# Fitting a minibinder to a mycobacterial oxidoreductase

The site on this Mycobacteriaceae oxidoreductase poses a mixed chemical problem. Its strands offer backbone groups that need hydrogen-bond partners, while its side chains range from oily to positively charged. A binder has to suit all of these as it displaces water. All structures and binding outcomes here are computed, not measured.

Target sequence: MFVIRLSNGEEIAAADGDELTINQETGVLTVSRVDGFEETTVHYSPSAWQSVTHRRRGVGVRPSLVSTAK

Starting binder, 86 residues: SSKKTFYLPGPVLSEGQVRLGEIVYDEDEDELTINNIAPSSPEDLARIRRKRAEAERRGLAERHPLNDLISGKISPAEVADYVYNN

Predicted structure:
């Protein structure tokens, strides 16, 4: 599991099935998710993300339920 | 301490902005964090440029396991071993 900390202090959880890449030339962080026939890709500019933490698959850690309320 | 810190050249942004890739491995948690550090002052920019140049001189930019680590192809311990042995 990956936790992305944004510059605004929000944290985004990338589940094990998500693809995450960092472009080393631009600093753009890309998260891609394929859910059935839908593919969602989000790009974070280098100024938008602060850190990415790789955590081993942990007991008690759940993927974020993404919503406007969080 | 239980944390080991490594520096990579980091991304080079257009418009002359410079960032420093910082990898912190927490041995106790077996957890790796990739920090995208930006300069906050002219002095800080100079420090970042020196750390980037040092990382390039050590050849750390030659092997950049960041995306392999993120994809799970390489473990945090393997990244630390690469940096420690070079």
């Amino acid at each position: 599991m990956f936790v992305i900390r944004l510059s605004n202090g929000e944290e985004i959880a990338a589940a094990d099935g998500d693809e995450l890449t960092i472009n080393q030339e631009t600093g753009v962080l890309t998260v891609s998710r394929v859910d059935g026939f839908e593919e969602t890709t989000v790009h974070y500019s280098p100024s938008a993300w602060q850190s990415v933490t790789h955590r081993r698959r942990g007991v008690g850690v759940r993927p974020s339920l993404v919503s406007t309320a969080k | 301490s239980s944390k080991k810190t490594f520096y990579l050249p980091g991304p080079v942004l257009s418009e002359g902005q410079v960032r420093l890739g910082e990898i912190v491995y927490d041995e106790d948690e077996d957890e790796l964090t990739i920090n995208n550090i930006a300069p906050s002052s002219p002095e800080d920019l100079a420090r970042i440029r020196r750390k980037r140049a040092e990382a390039e001189r050590r050849g750390l930019a030659e092997r950049h396991p960041l995306n392999d680590l993120i994809s799970g192809k390489i473990s945090p311990a393997e990244v630390a071993d690469y940096v420690y042995n070079n």

The binder's third strand pairs with the target's backbone at Gln50, Val52 and His54, and its second helix lies against target Phe2, Leu20 and Ile22. Each step makes one or more swaps in the parent sequence, meaning the best design so far.

## Step 1: L32F

Relative to the parent sequence, L32F keeps predicted affinity at baseline. Binder Leu32, in the third strand, hydrogen-bonds to target His54 through the backbone. Phenylalanine preserves that bond and adds contact with target Phe2 and His54, but without evident benefit, so it is not kept.

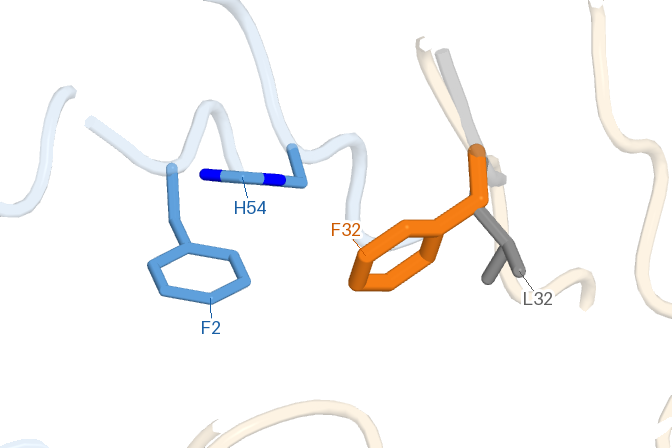
L32F beside target Phe2 and His54, with the old side chain gray, the new one orange and target residues blue. Only one of the repeated predictions is pictured each time, with dashes for its possible hydrogen bonds; the text follows the consensus of the predictions, so the two can differ.

## Step 2: R19K/L69Q

The prediction for R19K/L69Q is essentially unchanged binding. In the binder's second strand, lysine loses Arg19's hydrogen bond to the target's Pro46 backbone. In its second helix, glutamine loses Leu69's glancing contact with target Phe2 and His54. The binder shifts and its Asp30 gains a salt bridge to target Arg56, perhaps compensating. The parent sequence stays.

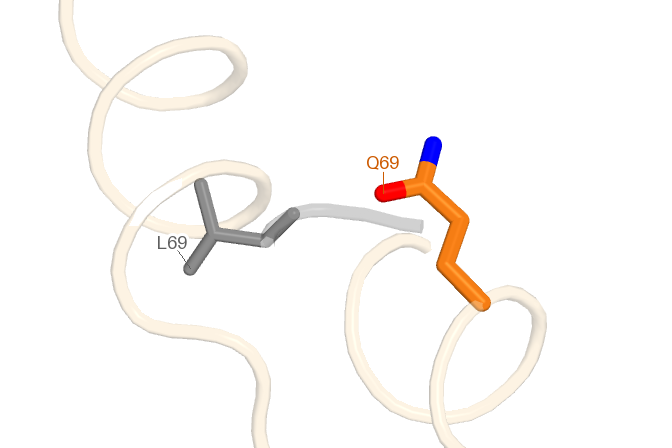
L69Q, with the old binder laid onto the new pose and no target residue near enough to draw.

## Step 3: N36L

Introducing N36L lowers predicted affinity. Binder Asn36, in the third strand, rests against target Trp49 and hydrogen-bonds to the backbone of target Pro46 and Gln50. The variant cannot be placed reliably, plausibly because leucine's side chain offers no hydrogen bond. Asparagine stays.

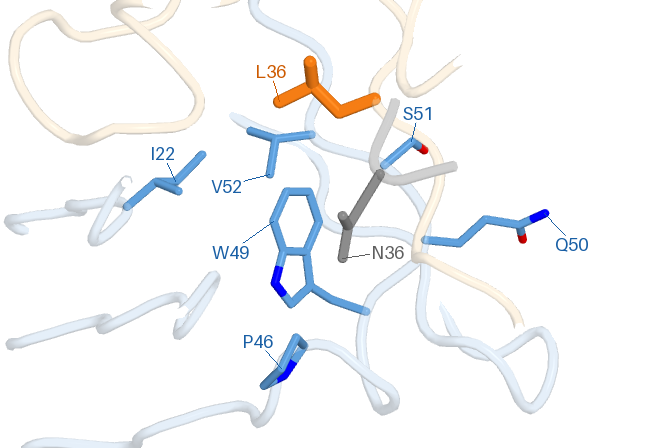
N36L laid onto the earlier pose, near target Pro46, Trp49 and Gln50.

## Step 4: R19S

The R19S variant is expected to bind no differently. Like lysine, serine gives up the binder's hydrogen bond to target Pro46 at this position, suggesting that this bond is dispensable. The swap is not kept.

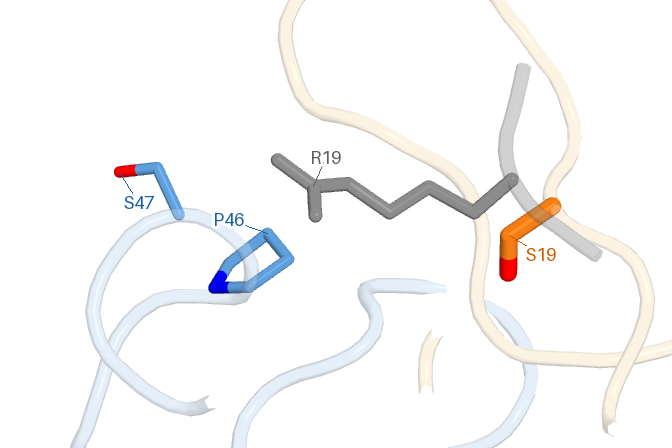
R19S near target Pro46 and Ser47.

## Step 5: N35T

Consider N35T, which worsens predicted binding. Binder Asn35, in the third strand, only grazes target Gln50 and Ser51, yet threonine leaves the binder's placement uncertain. The contacts do not explain this loss, and the swap is dropped.

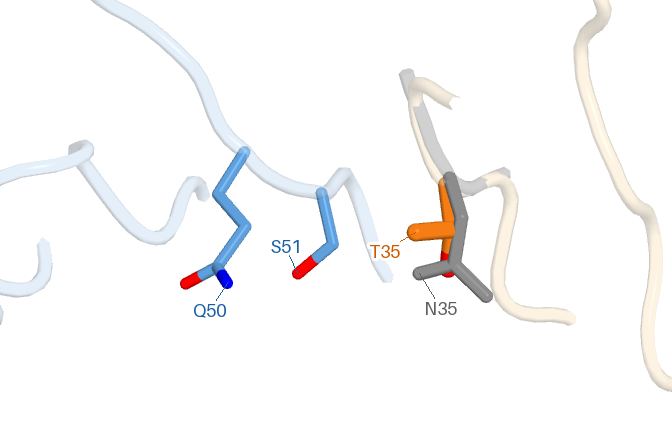
N35T beside target Gln50 and Ser51.

## Step 6: P11N/E31L/I70K

Against the parent sequence, P11N/E31L/I70K sharply lowers predicted affinity. Binder Pro11 normally meets target Gln24 and Gly27, binder Glu31 forms a salt bridge with target Arg55, and binder Ile70 nestles among target Phe2, Leu20 and Ile22. No dependable complex emerges. A charged lysine in that oily patch is a likely cost, though no swap is isolated. All are discarded.

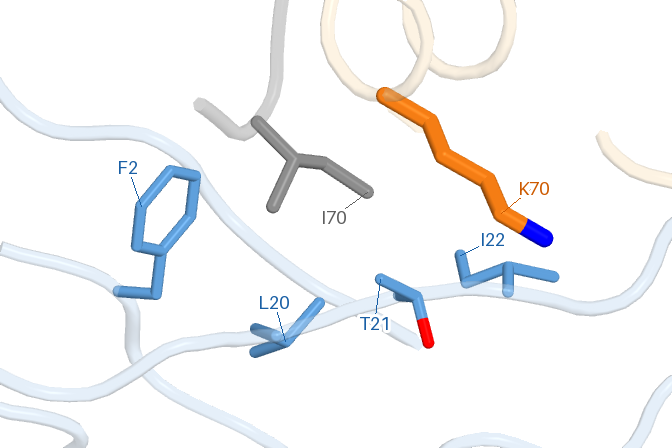
I70K laid onto the earlier pose, near target Phe2, Leu20, Thr21 and Ile22.

## Step 7: G10A/L69M

For G10A/L69M, the predicted call is no real change in binding. Alanine loses binder Gly10's faint first-strand contact with target Gln24, while the flexible methionine settles against target His54 more fully than leucine does. Neither is carried forward.

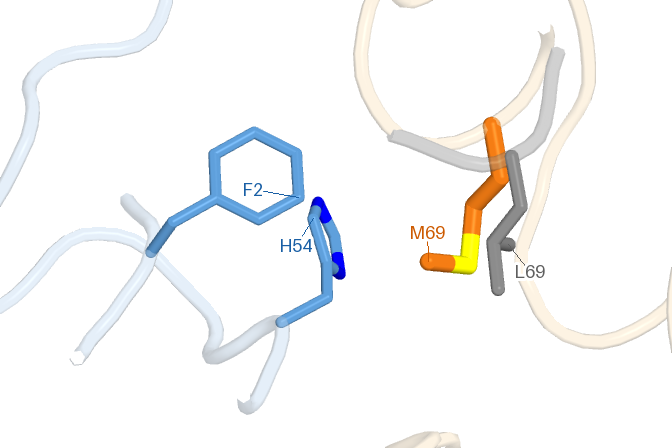
L69M beside target Phe2 and His54.

## Step 8: E29S/N36D/I70M

Introducing E29S/N36D/I70M greatly decreases computed affinity, leaving no trustworthy placement. Binder Glu29, in a loop, bonds to target Arg56 through its backbone, which serine could also do. Aspartate, however, cannot donate binder Asn36's side-chain hydrogen bond, and methionine reshapes the surface facing the target's oily patch. Either might contribute, and the set is dropped.

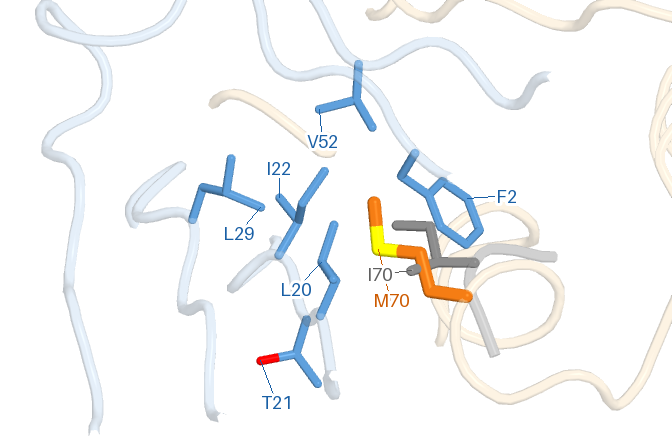
I70M among target residues including Phe2, Leu20 and Ile22.

## Step 9: E31Q/N36S

The E31Q/N36S variant is predicted to bind worse, with an uncertain pose. Glutamine removes the charge that pairs with target Arg55, and serine may be too short to reach the target's Pro46 backbone. Their effects cannot be separated, and neither is kept.

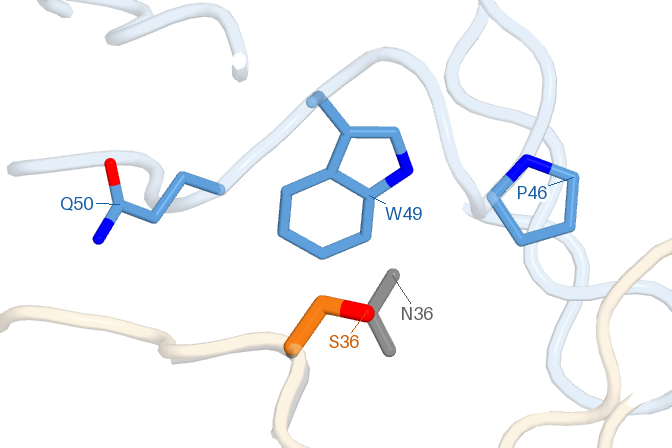
N36S near target Pro46, Trp49 and Gln50.

## Step 10: L32Y/N36H/I70N

Consider L32Y/N36H/I70N, which makes modelled binding far worse. No reliable complex forms, but in the parent's geometry tyrosine would adjoin target His54, histidine could crowd target Trp49, and a polar asparagine would face the oily patch. The cause remains unresolved, and the parent sequence stands.

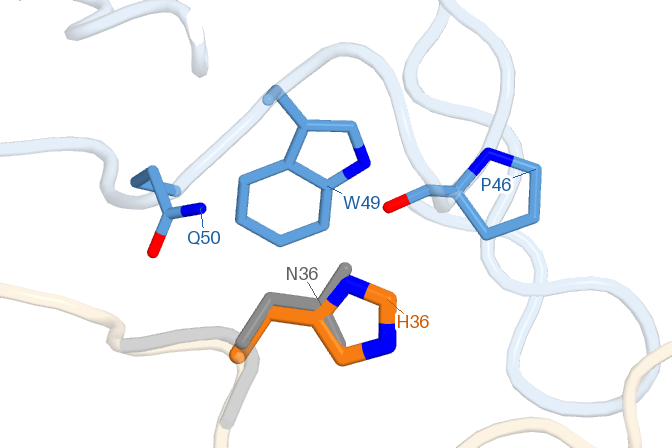
N36H near target Pro46, Trp49 and Gln50.

## Step 11: V18P/P65G

Compared with the parent sequence, V18P/P65G raises predicted affinity. Neither binder position, 18 in the second strand or 65 in a loop, holds a steady target contact before or after. Elsewhere, binder Asp30 gains a salt bridge to target Arg56, and binder His64 stops leaning on target Gln24. Proline restricts a backbone and glycine loosens it, so the effect may come through the binder's shape. Both swaps enter the parent sequence.

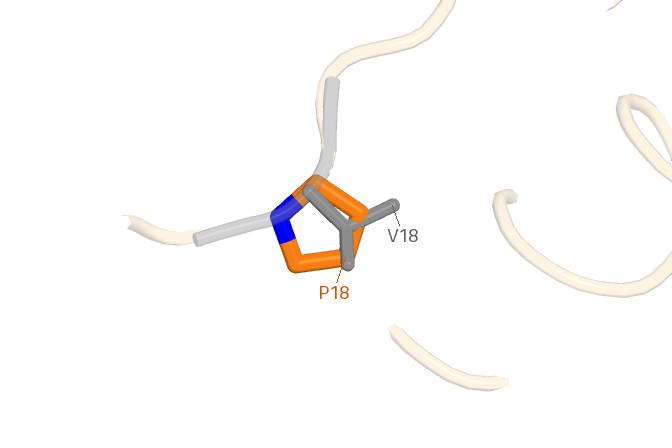
V18P, with no target residue near enough to draw.

## Step 12: N35Y

The prediction for N35Y is about the same binding. Tyrosine lies against target Ser51, which asparagine only brushes. Binder position 35 apparently has room for a ring without profiting from it, and asparagine stays.

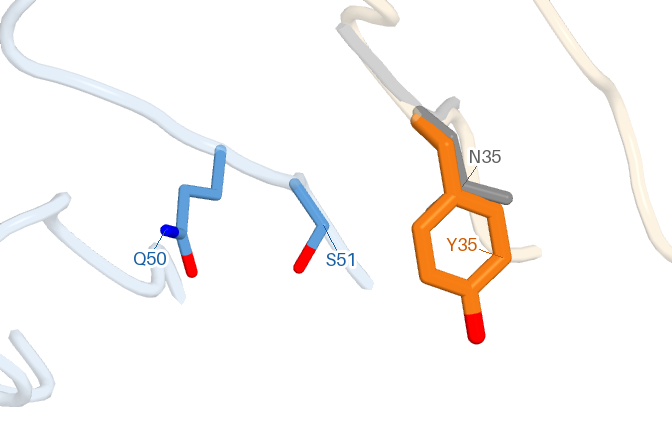
N35Y beside target Gln50 and Ser51.

## Step 13: E31R

Introducing E31R leaves predicted affinity unchanged. Arginine retains contact with target Thr53 and Arg55, despite bringing like charges together. Binder Glu31 makes no salt bridge in the current parent sequence, which may explain the tolerance. The swap is set aside.

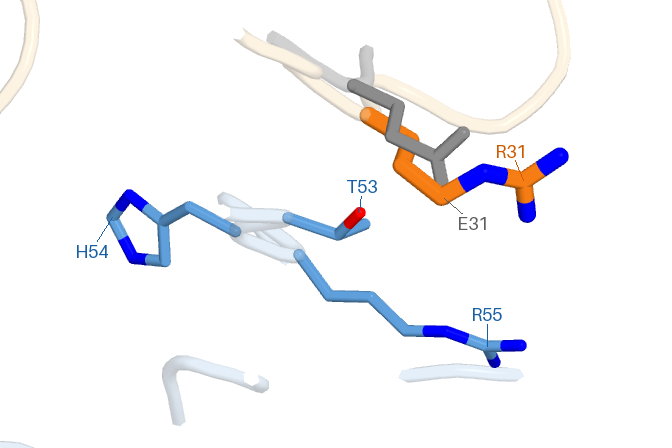
E31R beside target Thr53, His54 and Arg55.

## Step 14: E29L/N35Q

The E29L/N35Q variant binds no differently in the model. Leucine forfeits the salt bridge that binder Glu29 now makes with target Arg57, while glutamine skims target Gln50 and Ser51 as asparagine does. That loop's charge pair may be worth little in water. Neither swap is kept.

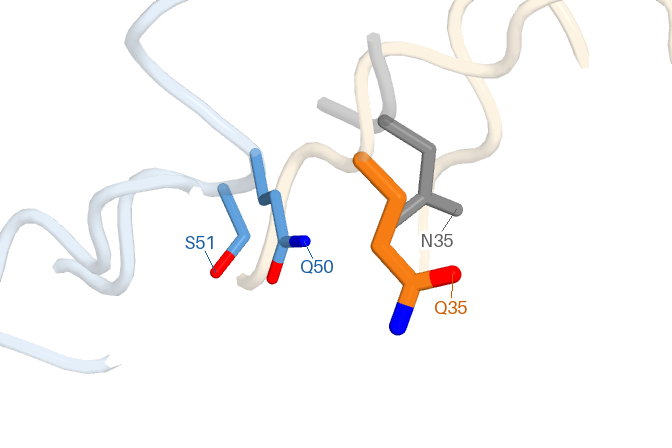
N35Q beside target Gln50 and Ser51.

## Step 15: L32F

Consider L32F again, which now improves predicted binding. The backbone bond to target His54 persists, and phenylalanine adds close contact with that residue. The same swap is neutral in step 1, so its value seems to depend on the V18P/P65G background, though the contacts do not show why. It joins the parent sequence.

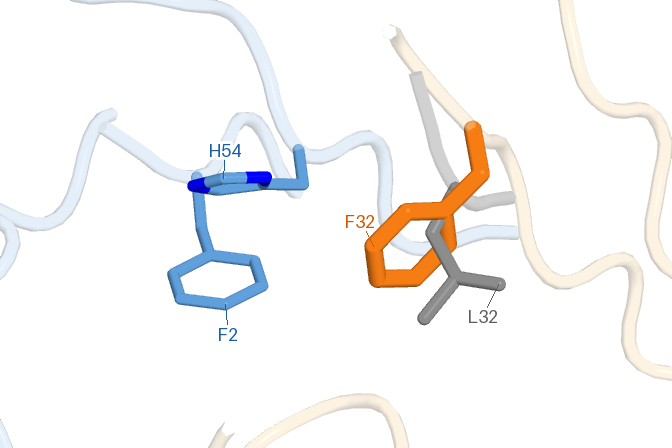
L32F beside target Phe2 and His54.

## Step 16: V12I/R19W/G21M

With the parent sequence as baseline, V12I/R19W/G21M raises computed affinity. Isoleucine loses binder Val12's first-strand backbone bond to target Gln24, while binder Pro9 gains a bond to that residue. In the second strand, tryptophan rests on target Pro46 without arginine's hydrogen bond, and methionine reaches target Trp49, which glycine does not. Covering these rings with nonpolar surface may supply the gain, but no swap is tested alone. All are carried forward.

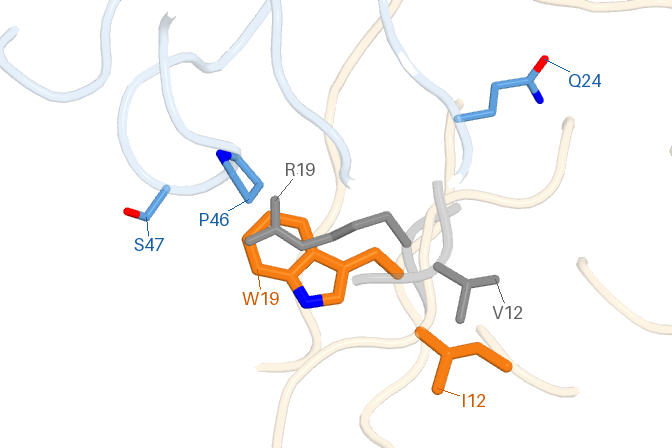
R19W and V12I with target Gln24, Pro46 and Ser47.

## Step 17: P9A/D30S

For P9A/D30S, the predicted call is unchanged binding. Alanine preserves binder Pro9's backbone bond to target Gln24. Serine loses binder Asp30's salt bridge to target Arg56, which argues against that bridge alone explaining step 11. The parent sequence stays.

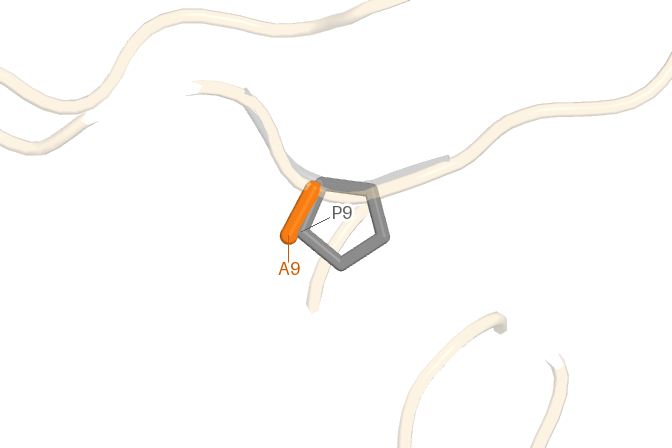
P9A, with no target residue near enough to draw.

## What this target wants

The best design carries V12I/V18P/R19W/G21M/L32F/P65G and is predicted to bind far better than the start, with a confidently modelled interface.

Final sequence: SSKKTFYLPGPILSEGQPWLMEIVYDEDEDEFTINNIAPSSPEDLARIRRKRAEAERRGLAERHGLNDLISGKISPAEVADYVYNN

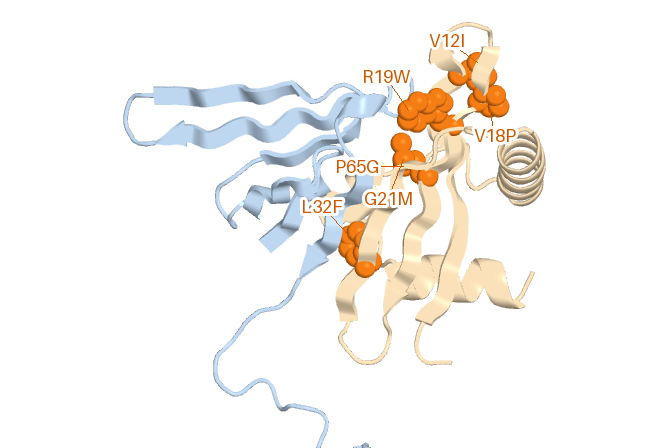
The final complex, with the target pale blue, the binder pale orange and side chains that differ from the start as orange spheres.

The predictions favor a binder strand whose positions 32, 34 and 36 pair with the backbone of target His54, Val52 and Gln50. They favor asparagine at binder position 36, bonding to target backbone, and isoleucine at 70, covering target Phe2, Leu20 and Ile22. Around this core, they favor binder Pro18 with Gly65 and, in that background, an aromatic Phe32 against target His54. Large nonpolar side chains at binder positions 19 and 21, introduced together with Ile12, appear to suit target Pro46 and Trp49.

The predictions discourage threonine at binder position 35 and replacement of binder Asn36 or Ile70, although Ile70 is only ever changed alongside other residues. Salt bridges from binder positions 29 to 31 look negotiable, and an added contact does not by itself promise better predicted binding.